# Changing a nanobody against a Crp/Fnr family regulator

The target is a Crp/Fnr family transcriptional regulator from Enterobacterales, possibly a single domain of it. Its site centres on the end of a helix and the following loop, with strands alongside.

Target sequence: MNDDIHITPYIAAAVDDELRKIIVDNGKKVTLNKREFFLKQGTINSFVYVHSGLLGRIRDTPLEFKQTHLEIIPAGRVANFLNFFSPGKARISIQALRNSEIYLTPYKTVYAIMENDRRIAHEFEQMYGANMETALRSCYCNFIFSCESRLISLFRAMIRNYGIMPDGNGWMLLPYKLTREEYSQIIFSSLLTLDNILLQWKKEGVYKKAKEGSYIHQSLPLRSIAYAP

Starting nanobody: QVQLQESGGGLVQAGGSLRLSCAASGNTLSRRSMGWYRQAPGKEREFVASILTVGVTNYADSVKGRFTISRDNAKNTVYLQMNSLKPEDTAVYYCAVRIYTGGGSFDFKFYWGQGTQVTVSS

The two are predicted to dock like this:
Amino acid sequence: MNDDIHITPYIAAAVDDELRKIIVDNGKKVTLNKREFFLKQGTINSFVYVHSGLLGRIRDTPLEFKQTHLEIIPAGRVANFLNFFSPGKARISIQALRNSEIYLTPYKTVYAIMENDRRIAHEFEQMYGANMETALRSCYCNFIFSCESRLISLFRAMIRNYGIMPDGNGWMLLPYKLTREEYSQIIFSSLLTLDNILLQWKKEGVYKKAKEGSYIHQSLPLRSIAYAP
Amino acid sequence: QVQLQESGGGLVQAGGSLRLSCAASGNTLSRRSMGWYRQAPGKEREFVASILTVGVTNYADSVKGRFTISRDNAKNTVYLQMNSLKPEDTAVYYCAVRIYTGGGSFDFKFYWGQGTQVTVSS
């Protein structure tokens, strides 16, 4: 597996180089404005590859649920791959959380190429397996960890995926400028719980907001993981 | 293995400009964040700027508004445009990448270039 493809909770694994080329070269480019839904509670039999920006994937929830679960799909990742093996079964919503460019590439086109090119088939297997493991790790975090440790795990995932560098005082600028609502939906917590965690970290001097985004101190992701009571 | 090669350093008068380049060997730089650090004689290496793959940039306070980091993924290269240079900017400038090395939670390693000398005269 390519050392630059990270398997972490919460952040989808990137598509490797040869499969990426196939998806882009054979795909249709689409531009999405911030907050625009590409798909609402539907299905599509194409890869949805994020070329730039940030997509959110929202799964159907039972009618009695009040809380939304959000998966973030950054550039270099595919937002829709499950229908490859079970066409027309899953219903998902895909929303541009920020201005984004995507490529839509039919599964059938990629499947035909894979039949004659083991490099592409291998990279597809890697992508599918890595993203399934990411989903399992995300579920594990949300089931077992305290909300504080879920958020630490998200920050660890950001650092691993992007190699975020601390400044001279140990501060690490987070990517995406995620909103409080987005954070709570990713880690499946209430806003109140999230706000209490961030307030405490600000008091401890390991979290701060600035106009360019939020910072965490490099000591924060080193803290021990605590389990839910 | 990542190898980094800086270029574009030199001697410049105060108020002048230089553009540093950092070329990476390998085909994975487009997926990695890059940074610039500098080290003046007798001082510790210090952060200058970084750029994430998603375009998010961060700057040391001492260079904000004067320096601009950018990347060209097609050329596997990161740039540091340095404007309004001051004698205090005199240092060896290093490009760096921070890579997860496996094992523990934060087993990250910096890979450094050889450095390029920037000298700003009064």

All structures and outcomes here are inferred from computer predictions rather than measured. Numbering is sequential along each chain and follows no antibody scheme.

At the start, binder S33 and R98 hydrogen-bond to the target backbone at Y162 and I164, respectively. Binder Y37, R98 and F110 gather around target M165, while binder R31 and R32 pair with aspartates near the target's N terminus. Each design is made from, and compared with, the best one so far, called the reference.

## 1. Position 106

What happens with F to N at position 106, in the binder's CDR3?

Result: Predicted affinity increases, and this design becomes the reference. F106 lies against target R156, I159, P221 and L222, whereas the smaller, polar N106 keeps only L222. The ring appears dispensable, though the contacts do not explain the gain.

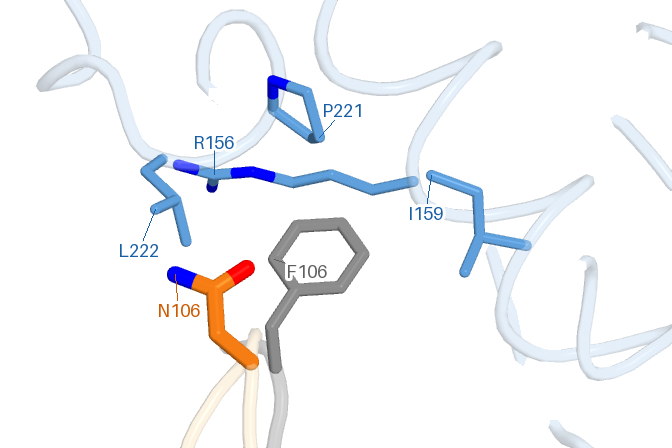
F to N at position 106, with the old side chain gray, the new one orange, and target R156, I159, P221 and L222 blue. Dashes in these pictures mark polar contacts in a single prediction; the text counts only contacts that most of the models share.

## 2. Position 56

How does V to Q at position 56, in CDR2, fare?

Result: Predicted affinity is about unchanged, so the reference stays. V56 rests on target L173; Q56 instead meets P175 and hydrogen-bonds to the backbone of L174 and Y176. The new bonds may only repay the cost of taking water away from the amide.

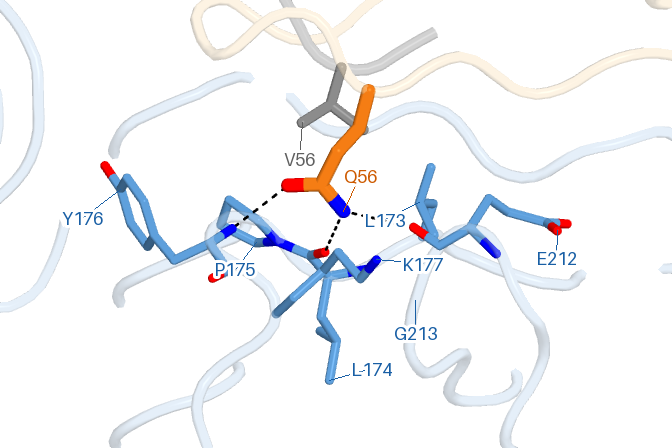
V to Q at position 56, with target L173, L174, P175 and Y176.

## 3. Positions 32, 53, 100 and 108

What follows from R to Q at position 32 (CDR1), T to L at 53 (CDR2), and Y to Q at 100 and F to P at 108 (CDR3)?

Result: Predicted affinity decreases sharply, and the changes are dropped. Q32 trades a salt bridge with target D4 for a hydrogen bond to H6, and L53 loses target Y162. Q100 no longer hydrogen-bonds to target R160, and P108 keeps I159 but loses R160. Any of these losses could contribute.

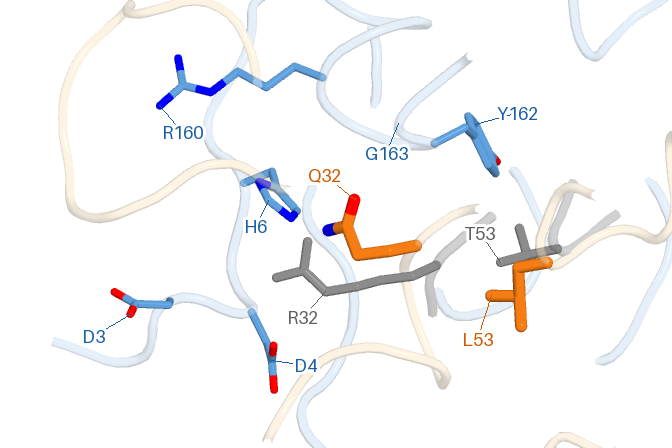
R to Q at position 32 and T to L at 53, with target D4, H6 and Y162.

## 4. Position 33

What does S to H at position 33, in CDR1, do?

Result: There is a large decrease in predicted affinity, so S33 stays. Serine hydrogen-bonds to the backbone of target Y162; with histidine, the nanobody cannot be placed reliably. A ring probably does not fit where the chains approach so closely.

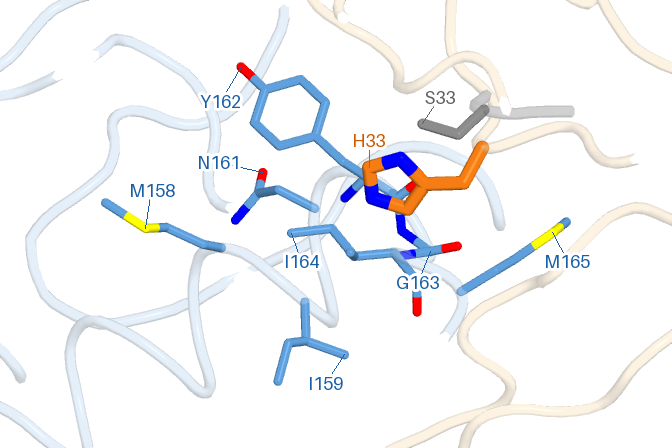
S to H at position 33, overlaid on the reference pose, with target Y162, G163 and I164.

## 5. Position 98

How does the interface respond to R to W at position 98, in CDR3?

Result: Predicted affinity decreases greatly, and R98 is retained. Arginine lies along target G163 and M165 and hydrogen-bonds to the I164 backbone. The tryptophan design has no dependable binding position, plausibly because a rigid ring cannot reproduce that flexible reach.

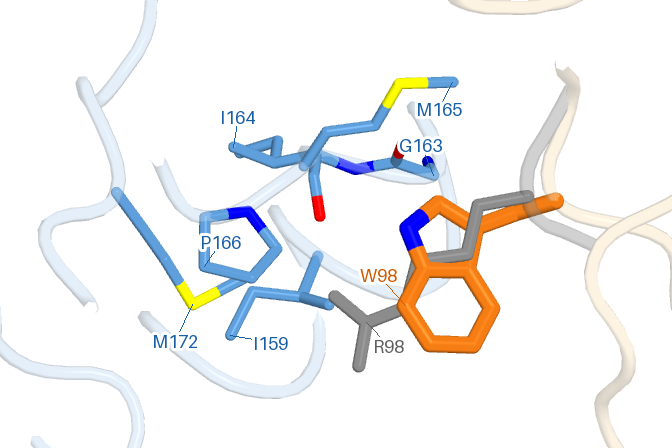
R to W at position 98, overlaid on the reference pose, with target G163, I164 and M165.

## 6. Position 110

What comes of F to W at position 110, in CDR3?

Result: Predicted affinity increases, and W110 joins N106 in the reference. Both rings sit against target M165. Methionine pairs well with aromatic faces, and the broader indole may cover it better.

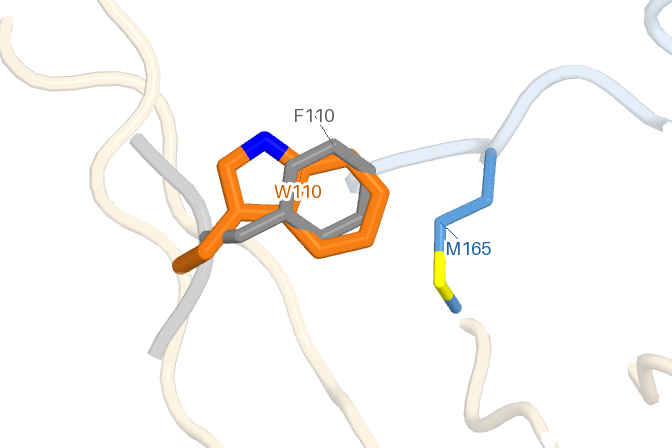
F to W at position 110, with target M165.

## 7. Positions 33, 99, 100 and 105

What happens when S to F at position 33 (CDR1) accompanies I to A at 99, Y to L at 100 and S to N at 105 (CDR3)?

Result: Predicted affinity decreases steeply; the reference stands. Binder S33, I99 and Y100 engage target Y162, D3 and R160, respectively, while S105 is peripheral. The new design finds no clear placement. Bulk at 33 is a suspect, as in design 4, but is not isolated here.

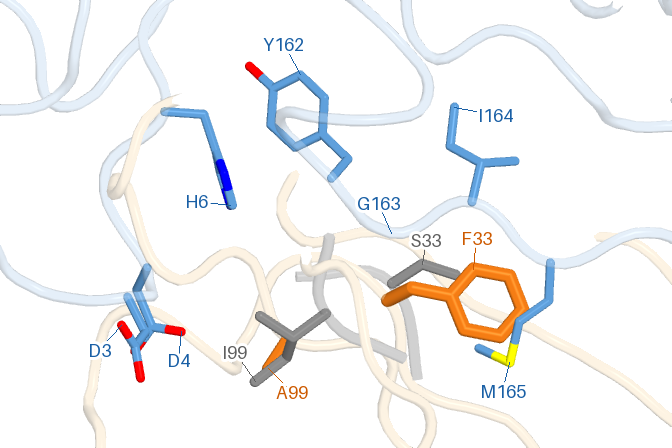
S to F at position 33 and I to A at 99, overlaid on the reference pose, with target D3, Y162 and G163.

## 8. Position 104

What is the effect of G to Y at position 104, in CDR3?

Result: A large decrease in predicted affinity leaves the reference as it is. G104 only grazes target R160. Y104 contacts and hydrogen-bonds to target R137, but binder R98 loses its packing on target G163, and binder N106 on target L222. The new contact may come at the expense of the existing fit.

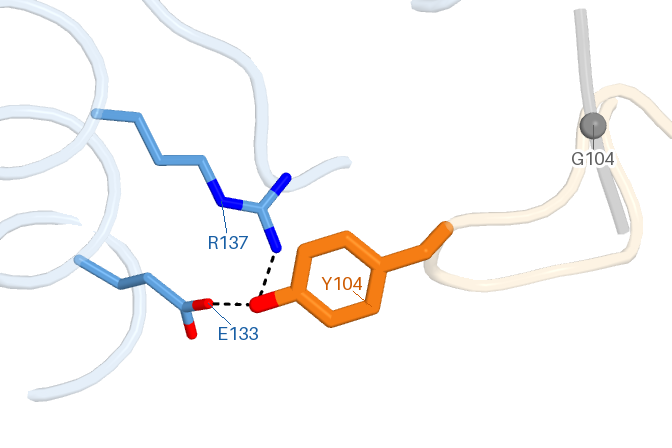
G to Y at position 104, the old binder overlaid on the new pose, with target E133 and R137.

## 9. Position 35

How does G to R at position 35, in CDR1, fare?

Result: Predicted affinity decreases greatly, so glycine stays. G35 lies just within reach of target M165, and with arginine the binding position becomes uncertain. There is probably no room for a long, charged side chain here.

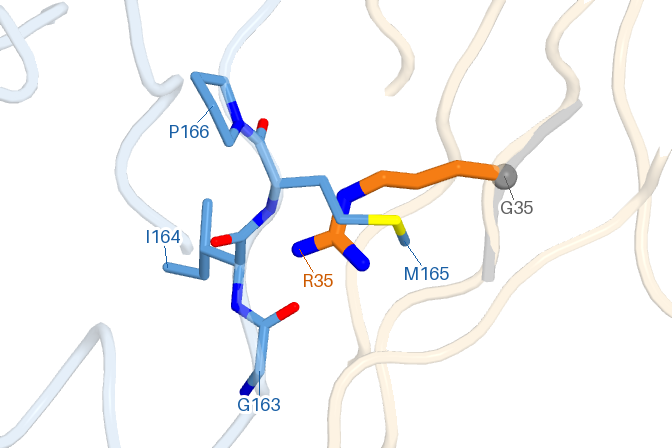
G to R at position 35, overlaid on the reference pose, with target I164, M165 and P166.

## 10. Positions 31, 54, 100 and 108

What follows from R to I at position 31 (CDR1), V to I at 54 (CDR2), and Y to P at 100 and F to N at 108 (CDR3)?

Result: Predicted affinity increases, and all four changes enter the reference. Where V54 only brushes target P175, the larger I54 settles against Y162 and Y176. N108 replaces ring packing on target I159 and R160 with a hydrogen bond to the I159 backbone. I31 gives up the bonds to target V15 and D17, and P100 loses most contact with R160.

Elsewhere, binder S33 now bonds to the backbone of target G163, and binder R32 leaves target D4 and gains N161. A closer fit around the helix end may outweigh the lost salt bridges, but no single change can be credited.

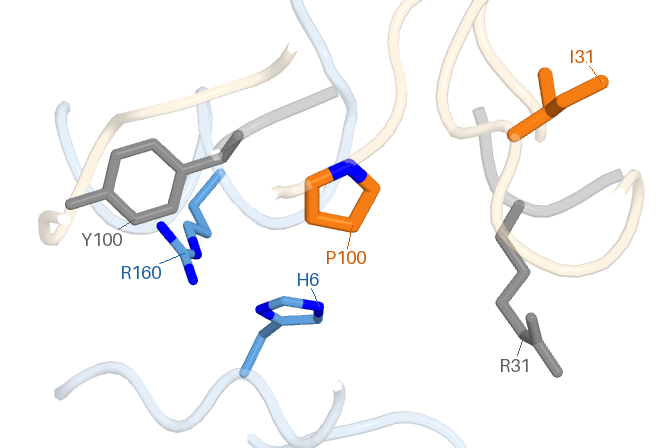
R to I at position 31 and Y to P at 100, the old binder overlaid on the new pose, with target H6 and R160.

## 11. Positions 32, 52, 98 and 100

What comes of R to W at position 32 (CDR1), L to P at 52 (CDR2), and R to Y at 98 and P to A at 100 (CDR3)?

Result: Predicted affinity decreases sharply, and nothing is kept. In the reference, binder R32, L52 and R98 together cover target N161 through M165, with P100 at the margin. The new design yields no trustworthy complex, perhaps because three central contacts are disturbed at once.

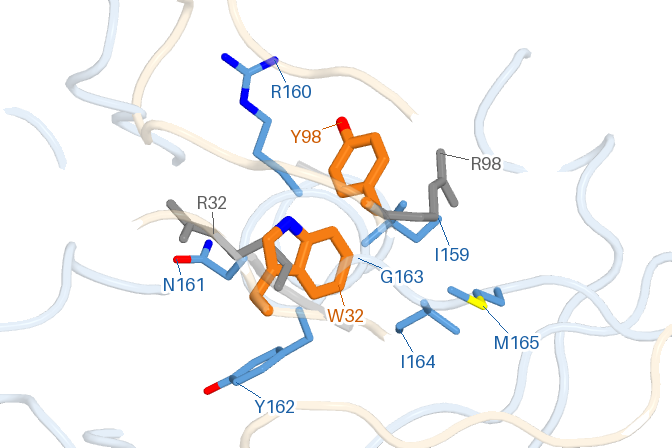
R to W at position 32 and R to Y at 98, overlaid on the reference pose, with target N161 through M165.

## 12. Position 104

What does G to Y at position 104 do in the present reference?

Result: Predicted affinity holds about level, and G104 stays. Glycine skims target R160, and tyrosine only skims R137. The contrast with design 8 suggests that the cost of this change depends on the rest of the binder, possibly through the shape of CDR3.

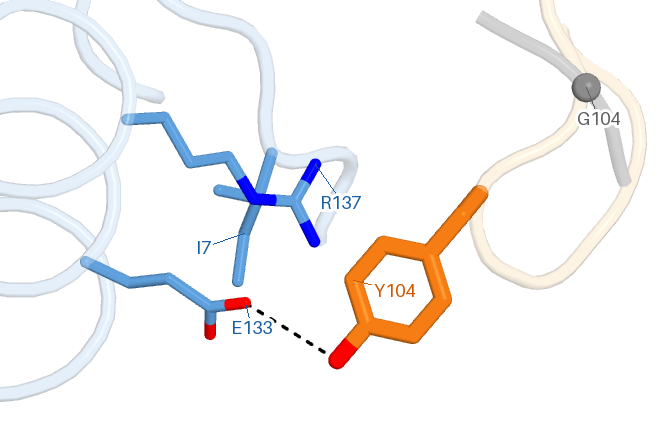
G to Y at position 104, the old binder overlaid on the new pose, with target I7, E133 and R137.

## 13. Positions 29, 54, 96 and 102

What happens with L to V at position 29 (CDR1), I to V at 54 (CDR2), and A to I at 96 and G to R at 102 (CDR3)?

Result: The design is set aside after a large decrease in predicted affinity. Its placement is too uncertain to give contacts. In the reference, I54 meets target Y162 and Y176, while L29 lightly touches target D17, A96 target M165, and G102 target D3 and R160. Earlier references tolerate V54, so crowding at 96 or 102 is a plausible, unproven cause.

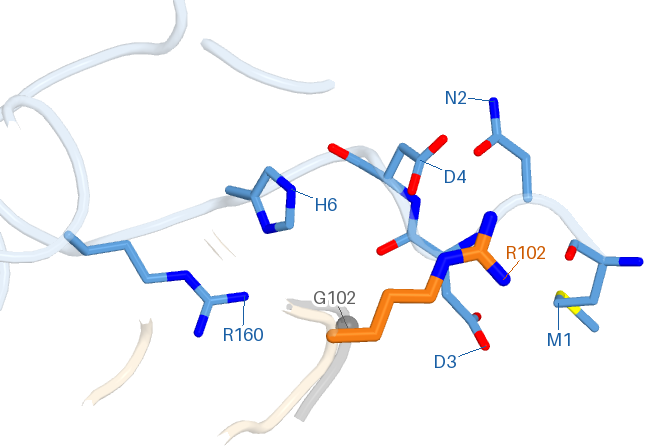
G to R at position 102, overlaid on the reference pose, with target D3, H6 and R160.

## 14. Positions 100, 101, 104 and 106

Within CDR3, what is the effect of P to G at position 100, T to R at 101, G to Y at 104 and N to Y at 106?

Result: Predicted affinity decreases, and the reference remains. G100 stays marginal, R101 preserves a backbone hydrogen bond with target R160, and Y104 finds no lasting partner. Y106 adds target L222 to R156, while binder N108 shifts its bond from target I159 to R160. Glycine in place of proline may loosen the loop, but the contacts do not settle the cause.

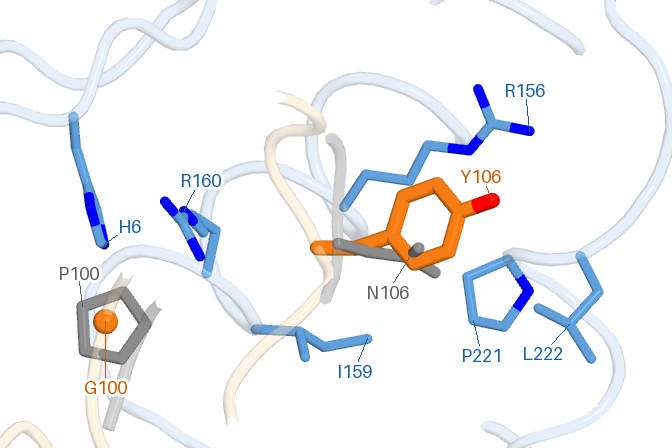
N to Y at position 106 and P to G at 100, with target H6, R156, R160 and L222.

## 15. Positions 58, 100, 104 and 108

How does N to H at position 58 (CDR2) fare alongside P to D at 100, G to A at 104 and N to K at 108 (CDR3)?

Result: Predicted affinity decreases steeply, and the changes are dropped. In the reference, N58 rests on target L173, N108 bonds to the target I159 backbone, and P100 and G104 hardly reach target R160. No reliable arrangement emerges afterwards. K108 might be repelled by the nearby target arginines, though any of the changes could be responsible.

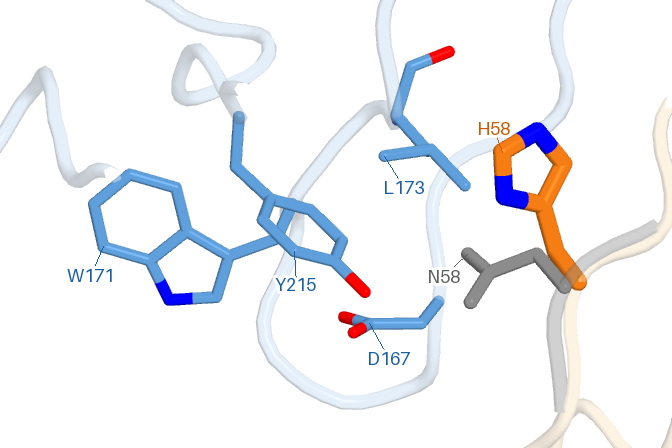
N to H at position 58, overlaid on the reference pose, with target D167, W171, L173 and Y215.

## What this target wants from a binder

Design 10 is the best overall, with a confidently modelled interface and a large increase in predicted affinity over the start. It carries I31, I54, P100, N106, N108 and W110.

Final sequence: QVQLQESGGGLVQAGGSLRLSCAASGNTLSIRSMGWYRQAPGKEREFVASILTIGVTNYADSVKGRFTISRDNAKNTVYLQMNSLKPEDTAVYYCAVRIPTGGGSNDNKWYWGQGTQVTVSS

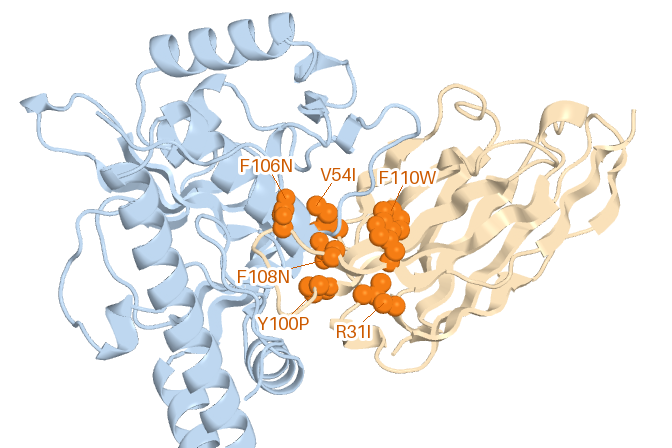
The whole final complex, with the target pale blue, the binder pale orange and side chains that differ from the start as orange spheres.

The predictions favor a close fit along target I159 to P166, much of it to backbone. On the binder, that means a small hydrogen-bonding serine at 33, arginine at 98, and a broad aromatic ring at 110 over target M165 and P166. Aliphatic L52 and I54 cover target Y162, while binder N58 on target L173 and a salt bridge from binder K64 to target E212 extend the interface.

In CDR3, the predictions favor asparagine over phenylalanine at 106. P100 and N108, like I31 and I54, are supported only as part of a group.

They disfavor bulk at 33 and 35 and an aromatic replacement for R98. Tyrosine at 104 is at best neutral, a reminder that an added contact need not increase predicted affinity.